# Substitutions in a minibinder against an Aspergillus PARP-type domain

The surface covered by this 90-residue helical minibinder spans several β-strands, their neighbouring loops and part of a helix. It belongs to a PARP-type domain-containing protein from Aspergillus, and the sequence shown may be one domain of that protein.

Target: MPSYRLEQASTGRAGCQNKECKDEKVKIAKGELRLGTWVDTERIQAFFWRHWGCVTPRIIASLNENLGDDDEKDYEQLDGFEDLTPENQEKVKKALEQGHVDDKEWKGDIEMNRPGKNGFRKRGSKKKTAAAEVCLTITTM

Starting binder: QNSYENGYTFKDLSKETFRELMKLYKLYKDTDDLMEMMYYIDNFIRILEKVGASKYMIRFLLYEFFGIDRDPIPKDIFEKIKKDFLEYLQ

Computed backbone of the complex, before any changes:
Amino acid sequence: MPSYRLEQASTGRAGCQNKECKDEKVKIAKGELRLGTWVDTERIQAFFWRHWGCVTPRIIASLNENLGDDDEKDYEQLDGFEDLTPENQEKVKKALEQGHVDDKEWKGDIEMNRPGKNGFRKRGSKKKTAAAEVCLTITTM
Amino acid sequence: QNSYENGYTFKDLSKETFRELMKLYKLYKDTDDLMEMMYYIDNFIRILEKVGASKYMIRFLLYEFFGIDRDPIPKDIFEKIKKDFLEYLQ
């Protein structure tokens, strides 16, 4: 199971690992809510960060798997949650309860911001591919 | 004197090696799989270490291409590496 961390960004220098952000080398601004995934290889140990609005419904489902009882979620199990501002704590709780980040925060196509989806873009009607990379070429952000 | 504080600089980096690094960077960009991303970055670092690149050069390239901001680079060293990198790309 992936190890996650929530925080308001401590610097403005870290990049976002969302594919569109990688392509444009977008940085996460200091103080912005972000989700980190711990990476531990032979040569690197670091968090890979995403803007909160770049956290897909598949990632939200993975976060929910780390939580305990479905009746009473123990949000304190989420690393860094207790240090978030009250506003950001509510954003996280809402996302975990509904299965996706709020549509107002989401940086991709709205139809991709629903449970079961993983990705940012739905290419309009041009390609008829079930698991295609069509989302890679749409630039609605 | 020691522009990158021991180890090789961009003067020592062959264009063939840089093309290998850029292939790994492209593979990293093209995947959403965390384990694949980790593998490509790990190999990127391995190649740089194998050719003897300075630690600050490695930190600079990790920041520049992967957005990894783990370890600091002194300001004067960073500016020198950035200048050398831009010249190297020409």

Initially, binder Leu34, Ile41 and Ile68 gather around target Phe48, while the binder's first helix meets target Gln17 and Lys22 and its second runs along the target's Thr41–Ile44 loop. All structures are predictions, and effects on binding are computed from their interfaces rather than measured. Each mutant is made from, and compared with, the working design, meaning the best so far. Residues belong to the binder unless assigned to the target.

Mutant 1. Asparagine in place of Tyr28 is predicted to weaken binding greatly. The tyrosine, in the first helix, lies against target Gln17 and Lys22, hydrogen bonding to the former and, through its backbone, to the latter. With asparagine the binder cannot be placed reliably, suggesting that a short amide cannot supply the ring's reach and packing surface.

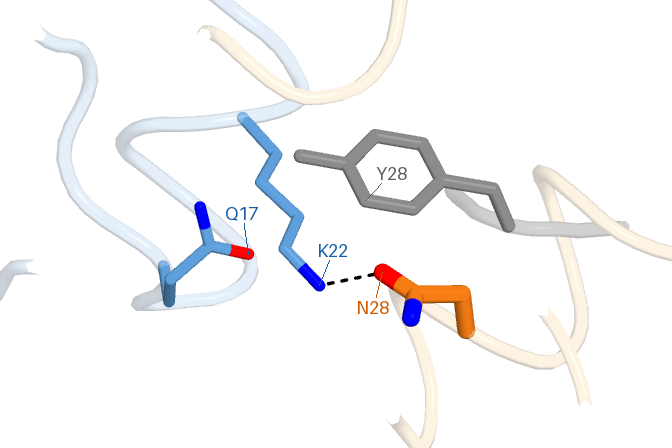
Asparagine (orange) in place of Tyr28 (gray), with target Gln17 and Lys22 (blue). Throughout, dashed lines are the polar contacts of just the one model drawn; the text follows the consensus of the predictions, so the two can differ.

Mutant 2. Glutamate in place of Lys29, with glycine in place of Asp32, is expected to reduce affinity sharply. Both original residues only graze the target helix around Lys19, yet the mutant has no dependable binding position. Such light contacts do not explain the loss, and neither substitution is tested alone.

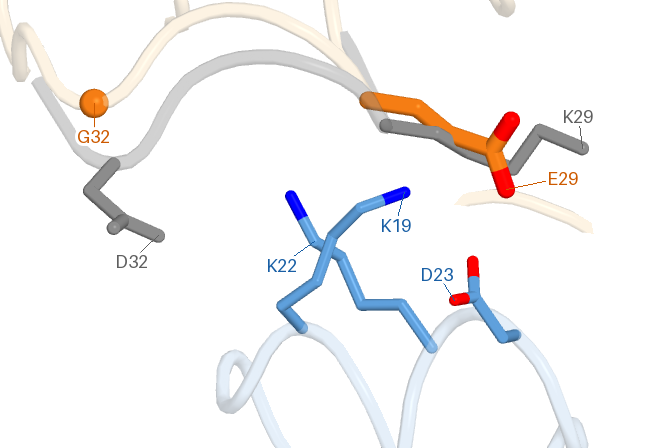
Glutamate in place of Lys29 and glycine in place of Asp32, with target Lys19, Lys22 and Asp23.

Mutant 3. Tyrosine in place of Glu49 is predicted to be harmless, but offers no gain and is not kept. This second-helix position exchanges a salt bridge to target Arg43 for packing against the same residue. The charge pair appears replaceable.

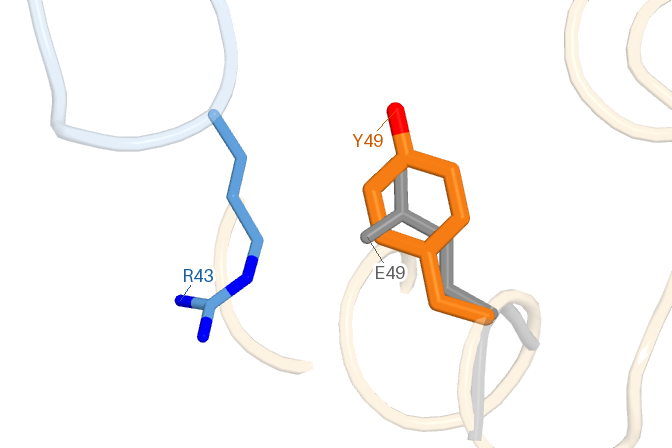
Tyrosine in place of Glu49, with target Arg43.

Mutant 4. With isoleucine in place of Asp42, the design is less likely to bind, by the model. From the second helix, the aspartate hydrogen bonds to target Thr41 and the backbone of target Arg43, and forms a salt bridge with that arginine. Isoleucine retains only packing against target Thr41. Losing the polar bonds probably outweighs any relief of repulsion from nearby target Glu42.

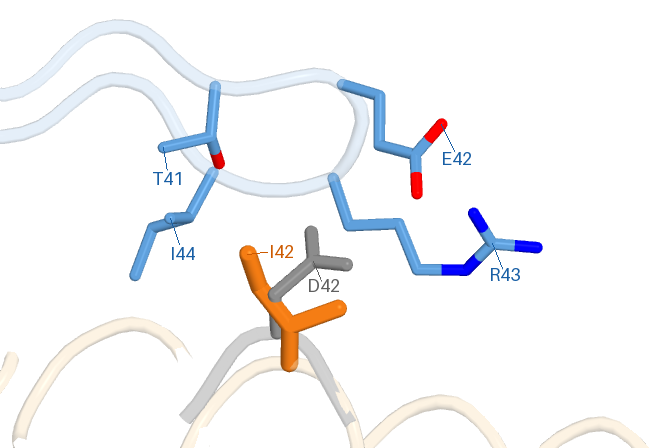
Isoleucine in place of Asp42, with target Thr41, Glu42, Arg43 and Ile44.

Mutant 5. Methionine in place of Ile68 leaves predicted affinity about unchanged and is not adopted. In the loop after the third helix, isoleucine touches target Ile44 and Phe48. Methionine holds only the phenylalanine, but the binder shifts and Ile41 reaches target Ile44, which may compensate.

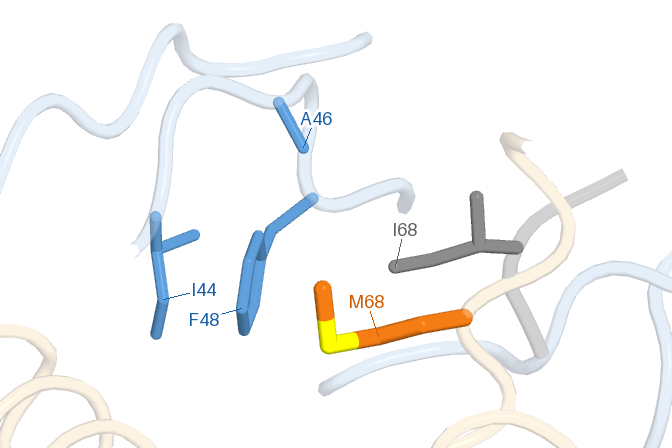
Methionine in place of Ile68, with target Ile44, Ala46 and Phe48.

Mutant 6. Glutamate in place of Tyr28, with lysine in place of Arg46, is predicted to be very harmful. The original residues rest against target Gln17 and Lys22, and target Arg43, respectively; the mutant gives no trustworthy complex. Mutant 1 makes the missing ring the likelier cause, although the lysine may contribute.

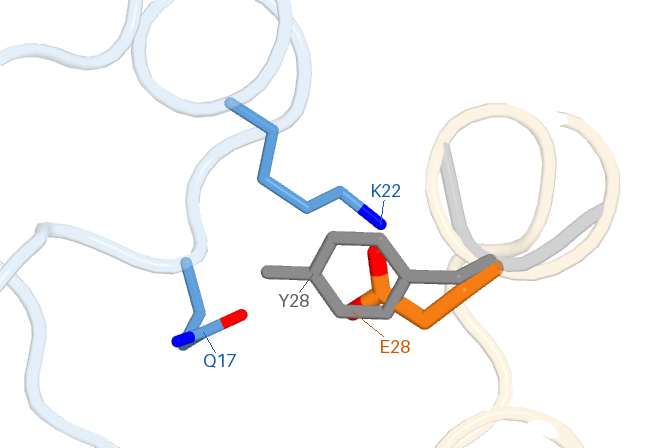
Glutamate in place of Tyr28, laid onto the earlier design's pose, with target Gln17 and Lys22.

Mutant 7. Glutamate in place of Tyr56 is expected to enhance affinity, and this mutant becomes the working design. Neither residue at this third-helix position consistently touches the target, and elsewhere Leu34 loses contact with target Thr37. The contacts do not account for the gain.

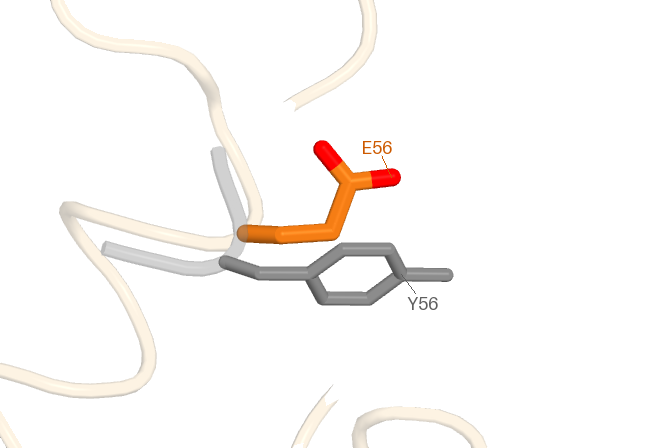
Glutamate in place of Tyr56, with no target residue close enough to draw.

Mutant 8. Tyrosine in place of Arg59, with alanine in place of Ile68, is predicted to weaken binding substantially. Where arginine has no stable contact, tyrosine meets target Ile44 and hydrogen bonds to the backbone of target Gln45. Alanine keeps target Phe48 but gives up target Ile44. The binder shifts, separating Leu34 from target Phe48 and breaking the hydrogen bond from Asp42 to target Thr41, so the new contacts apparently cannot cover the losses.

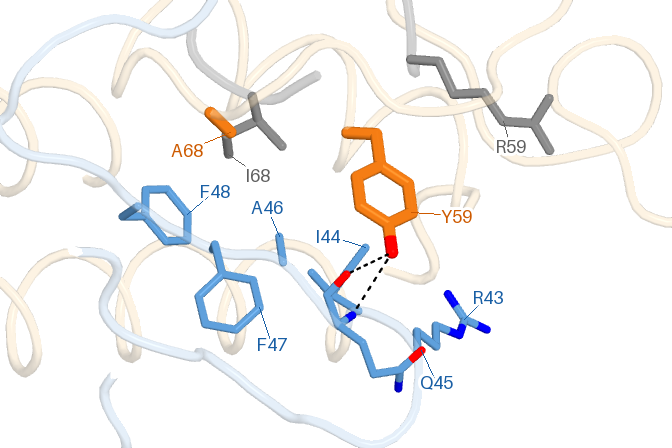
Alanine in place of Ile68 and tyrosine in place of Arg59, with target Ile44, Gln45 and Phe48.

Mutant 9. Alanine in place of Ile68, alone, makes the design much less likely to bind, by the model. No reliable arrangement emerges without the side chain that bridges target Ile44 and Phe48. In this setting a methyl group seems too small for that hydrophobic patch, which could also explain mutant 8.

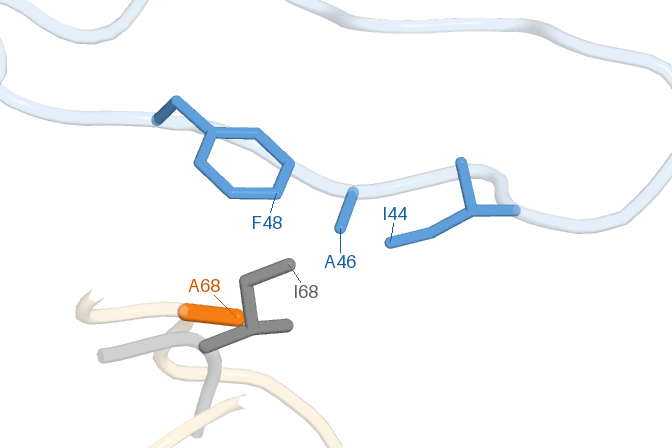
Alanine in place of Ile68, with target Ile44, Ala46 and Phe48.

Mutant 10. Leucine in place of Lys29, with valine in place of Thr31, is predicted to be neutral and is not carried forward. Leucine adds packing against target Lys22 and a backbone hydrogen bond to target Lys19, while Tyr28 loses its packing against target Gln17. These changes may cancel. Valine preserves threonine's backbone bond to target Lys22, which needs no side-chain hydroxyl.

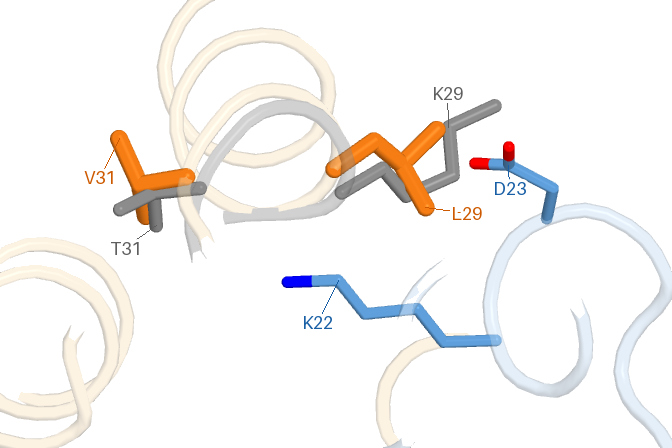
Leucine in place of Lys29 and valine in place of Thr31, with target Lys22 and Asp23.

Mutant 11. Tryptophan in place of Tyr28, with serine in place of Asn43, is expected to reduce affinity. Tryptophan maintains the hydrogen bonds and the contact with target Lys22, but no longer lies against target Gln17. Position 43 has no persistent contact in either form, so a poorer fit of the larger ring is plausible, though not isolated.

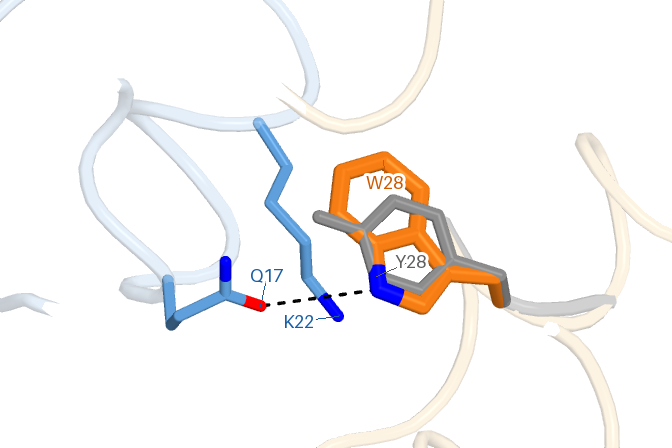
Tryptophan in place of Tyr28, with target Gln17 and Lys22.

Mutant 12. With arginine in place of Lys29 and valine in place of Asp42, predicted binding is far weaker. Arginine, like lysine, merely skims the target helix. Valine touches target Thr41 but cannot make the aspartate's hydrogen bonds or its salt bridge to target Arg43. The resemblance to mutant 4 points to position 42.

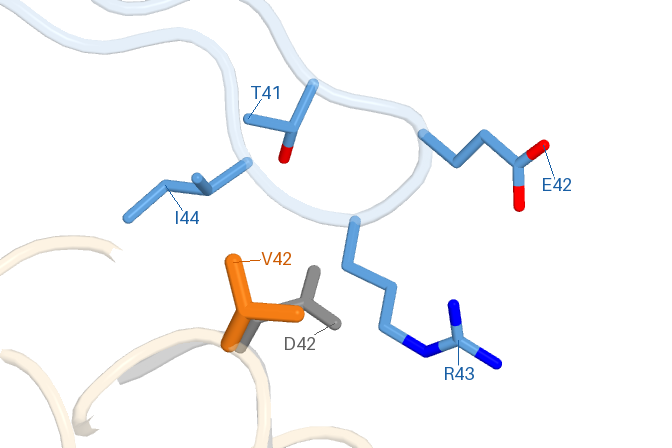
Valine in place of Asp42, with target Thr41, Glu42, Arg43 and Ile44.

Mutant 13. Serine in place of Glu49, with leucine in place of Arg70, is predicted to strengthen binding, and both enter the working design. Serine gives up the salt bridge to target Arg43. In the loop, leucine only brushes target Gln45 and Ala46, whereas arginine packs against both and bonds to the glutamine's backbone. Lost contacts do not explain an improvement, and neither substitution can be credited separately.

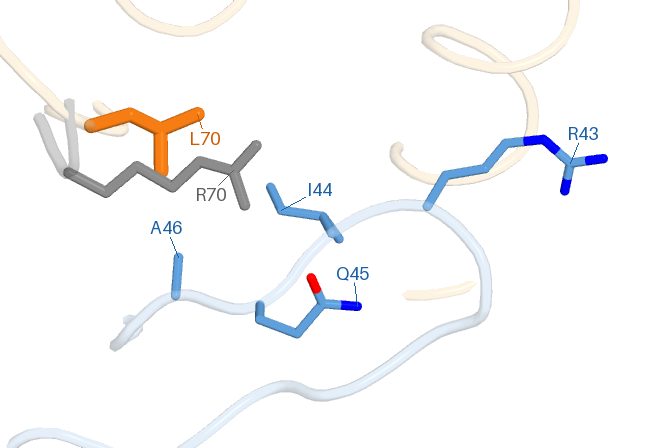
Leucine in place of Arg70, with target Arg43, Ile44, Gln45 and Ala46.

Mutant 14. Serine in place of Met37, with valine in place of Asp42, is expected to reduce affinity greatly. Serine replaces packing against target Lys22 with a hydrogen bond, and in the shifted complex valine scarcely reaches target Val39 and Thr41. The polar links to target Thr41 and Arg43 are again missing, a likely cause, though the loss of methionine may also matter.

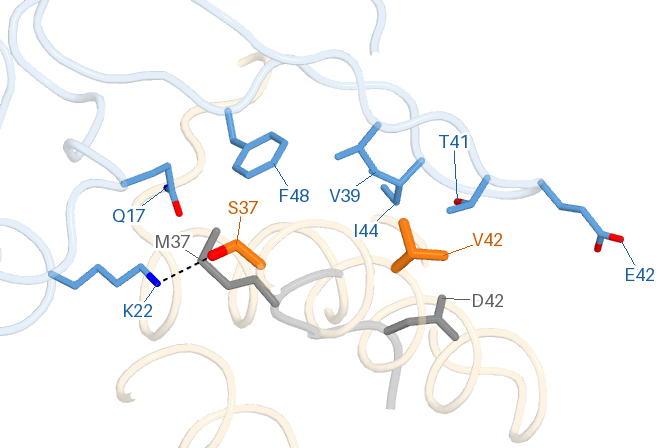
Valine in place of Asp42 and serine in place of Met37, with target Lys22, Val39 and Thr41.

Mutant 15. Asparagine in place of Ser3, with alanine in place of Ile68, is predicted to be strongly harmful. Position 3 makes no lasting contact either way, while alanine retains target Phe48 and loses target Ile44. As the binder moves, Asp69 and Leu70 gain contacts, but Leu34 leaves target Phe48 and Met37 leaves target Lys22. Given mutant 9, the alanine is the probable cause.

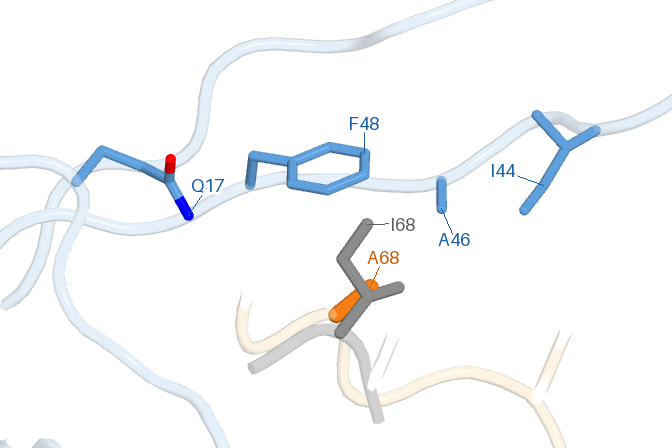
Alanine in place of Ile68, with target Gln17, Ile44, Ala46 and Phe48.

Mutant 16. With alanine in place of Ile68 and proline in place of Leu70, the design is more likely to bind, by the model, and becomes the working design. Alanine again touches only target Phe48, but position 70 moves from the edge of target Gln45 and Ala46 to rest against target Arg13. The binder shifts: Asp33 forms a salt bridge with target Arg58, and Leu34 trades target Phe48 for target Tyr4 and Thr37. Target Thr41 loses its packing with Met38 and its hydrogen bond to Asp42. Proline restricts the backbone and may hold the loop in a shape that suits alanine, although it is never tested alone.

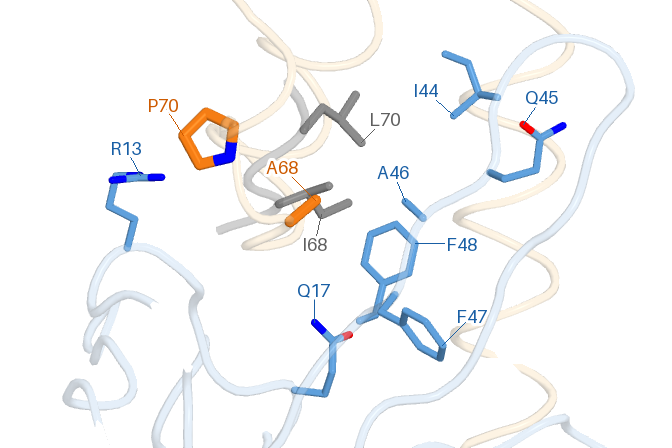
Alanine in place of Ile68 and proline in place of Leu70, with target Arg13, Ile44, Gln45 and Phe48.

Mutant 17. Tyrosine in place of Arg59 has no appreciable effect on expected affinity, so arginine stays. In the shifted working design, arginine already lies against target Ile44 and hydrogen bonds to the backbone of target Gln45. Tyrosine does the same, presumably because both offer a nonpolar surface ending in a hydrogen-bond donor.

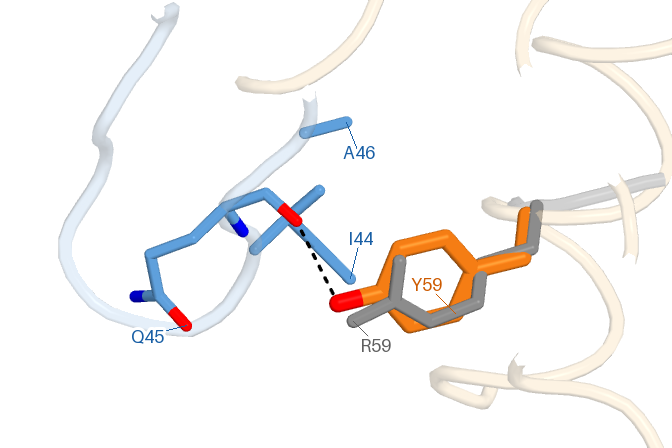
Tyrosine in place of Arg59, with target Ile44, Gln45 and Ala46.

Mutant 18. Threonine in place of Ile45, with glutamate in place of Asp69, is predicted to weaken binding severely. Isoleucine, in the second helix, covers target Thr41 and Ile44, whereas the smaller, polar threonine hardly meets the former. Glutamate keeps the hydrogen bond to target Thr11 and touches target Ala14, but its salt bridge goes to target Arg34 instead of Arg13. Either the lost packing or the redirected charge pair could be responsible.

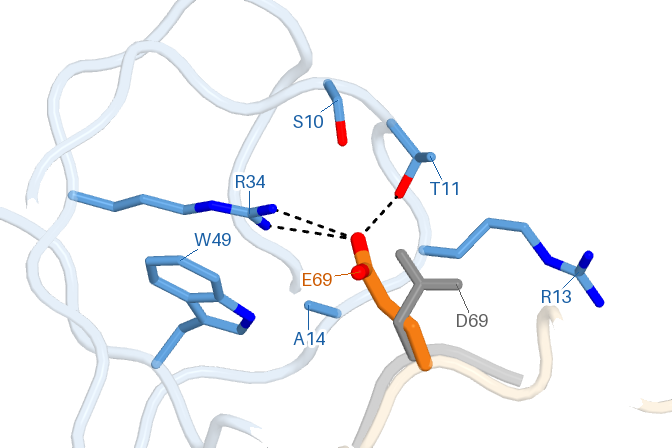
Glutamate in place of Asp69, with target Thr11, Arg13, Ala14 and Arg34.

Mutant 19. Valine in place of Ile41 is expected to reduce affinity. Both residues contact target Val39 and Phe48 from the second helix, so no lost partner explains the result. Valine, one carbon smaller, may fill the space less snugly.

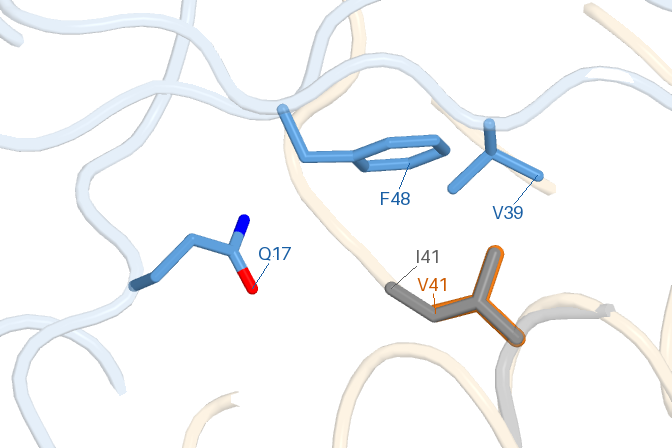
Valine in place of Ile41, with target Gln17, Val39 and Phe48.

The best design overall is mutant 16, which differs from the start by Ser49, Glu56, Ala68 and Pro70. Its interface is modelled with confidence, and it is predicted to bind far better than the starting binder.

Final binder: QNSYENGYTFKDLSKETFRELMKLYKLYKDTDDLMEMMYYIDNFIRILSKVGASKEMIRFLLYEFFGADPDPIPKDIFEKIKKDFLEYLQ

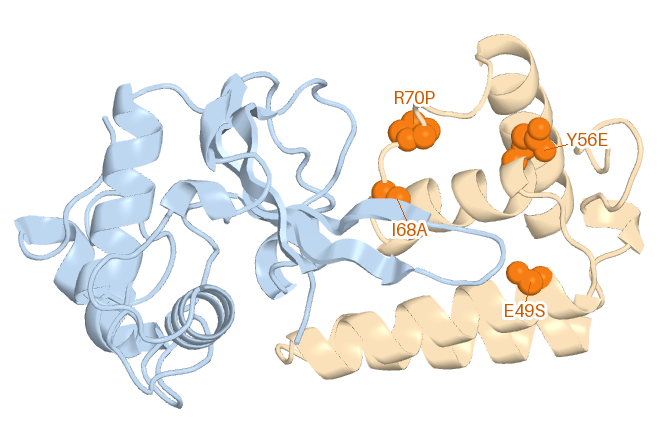
The final complex, with the target pale blue, the binder pale orange and side chains that differ from the start as orange spheres.

The predictions favor a binder that covers target Val39, Ile44 and Phe48 with hydrophobic side chains, including Ile41, Ile45, Leu62 and Phe66. At one edge they favor tyrosine at position 28, against target Gln17 and Lys22. Acidic residues meet the target's arginines, with Asp69 and Asp71 at target Arg13 and Asp33 at target Arg58. Glu56 and the paired changes at positions 49 and 70 are favored for reasons the contacts leave open.

Other preferences depend on how the binder sits. Position 68 needs a sizeable hydrophobic side chain, such as isoleucine or methionine, except alongside Pro70, where alanine is accommodated. Aspartate is preferred to branched hydrophobic residues at position 42 in the earlier arrangement, though its polar bonds are absent from the final interface. The substitutions to avoid, by these predictions, are those that remove the ring of Tyr28, shorten Ile41, make position 42 hydrophobic or shrink position 68 on its own.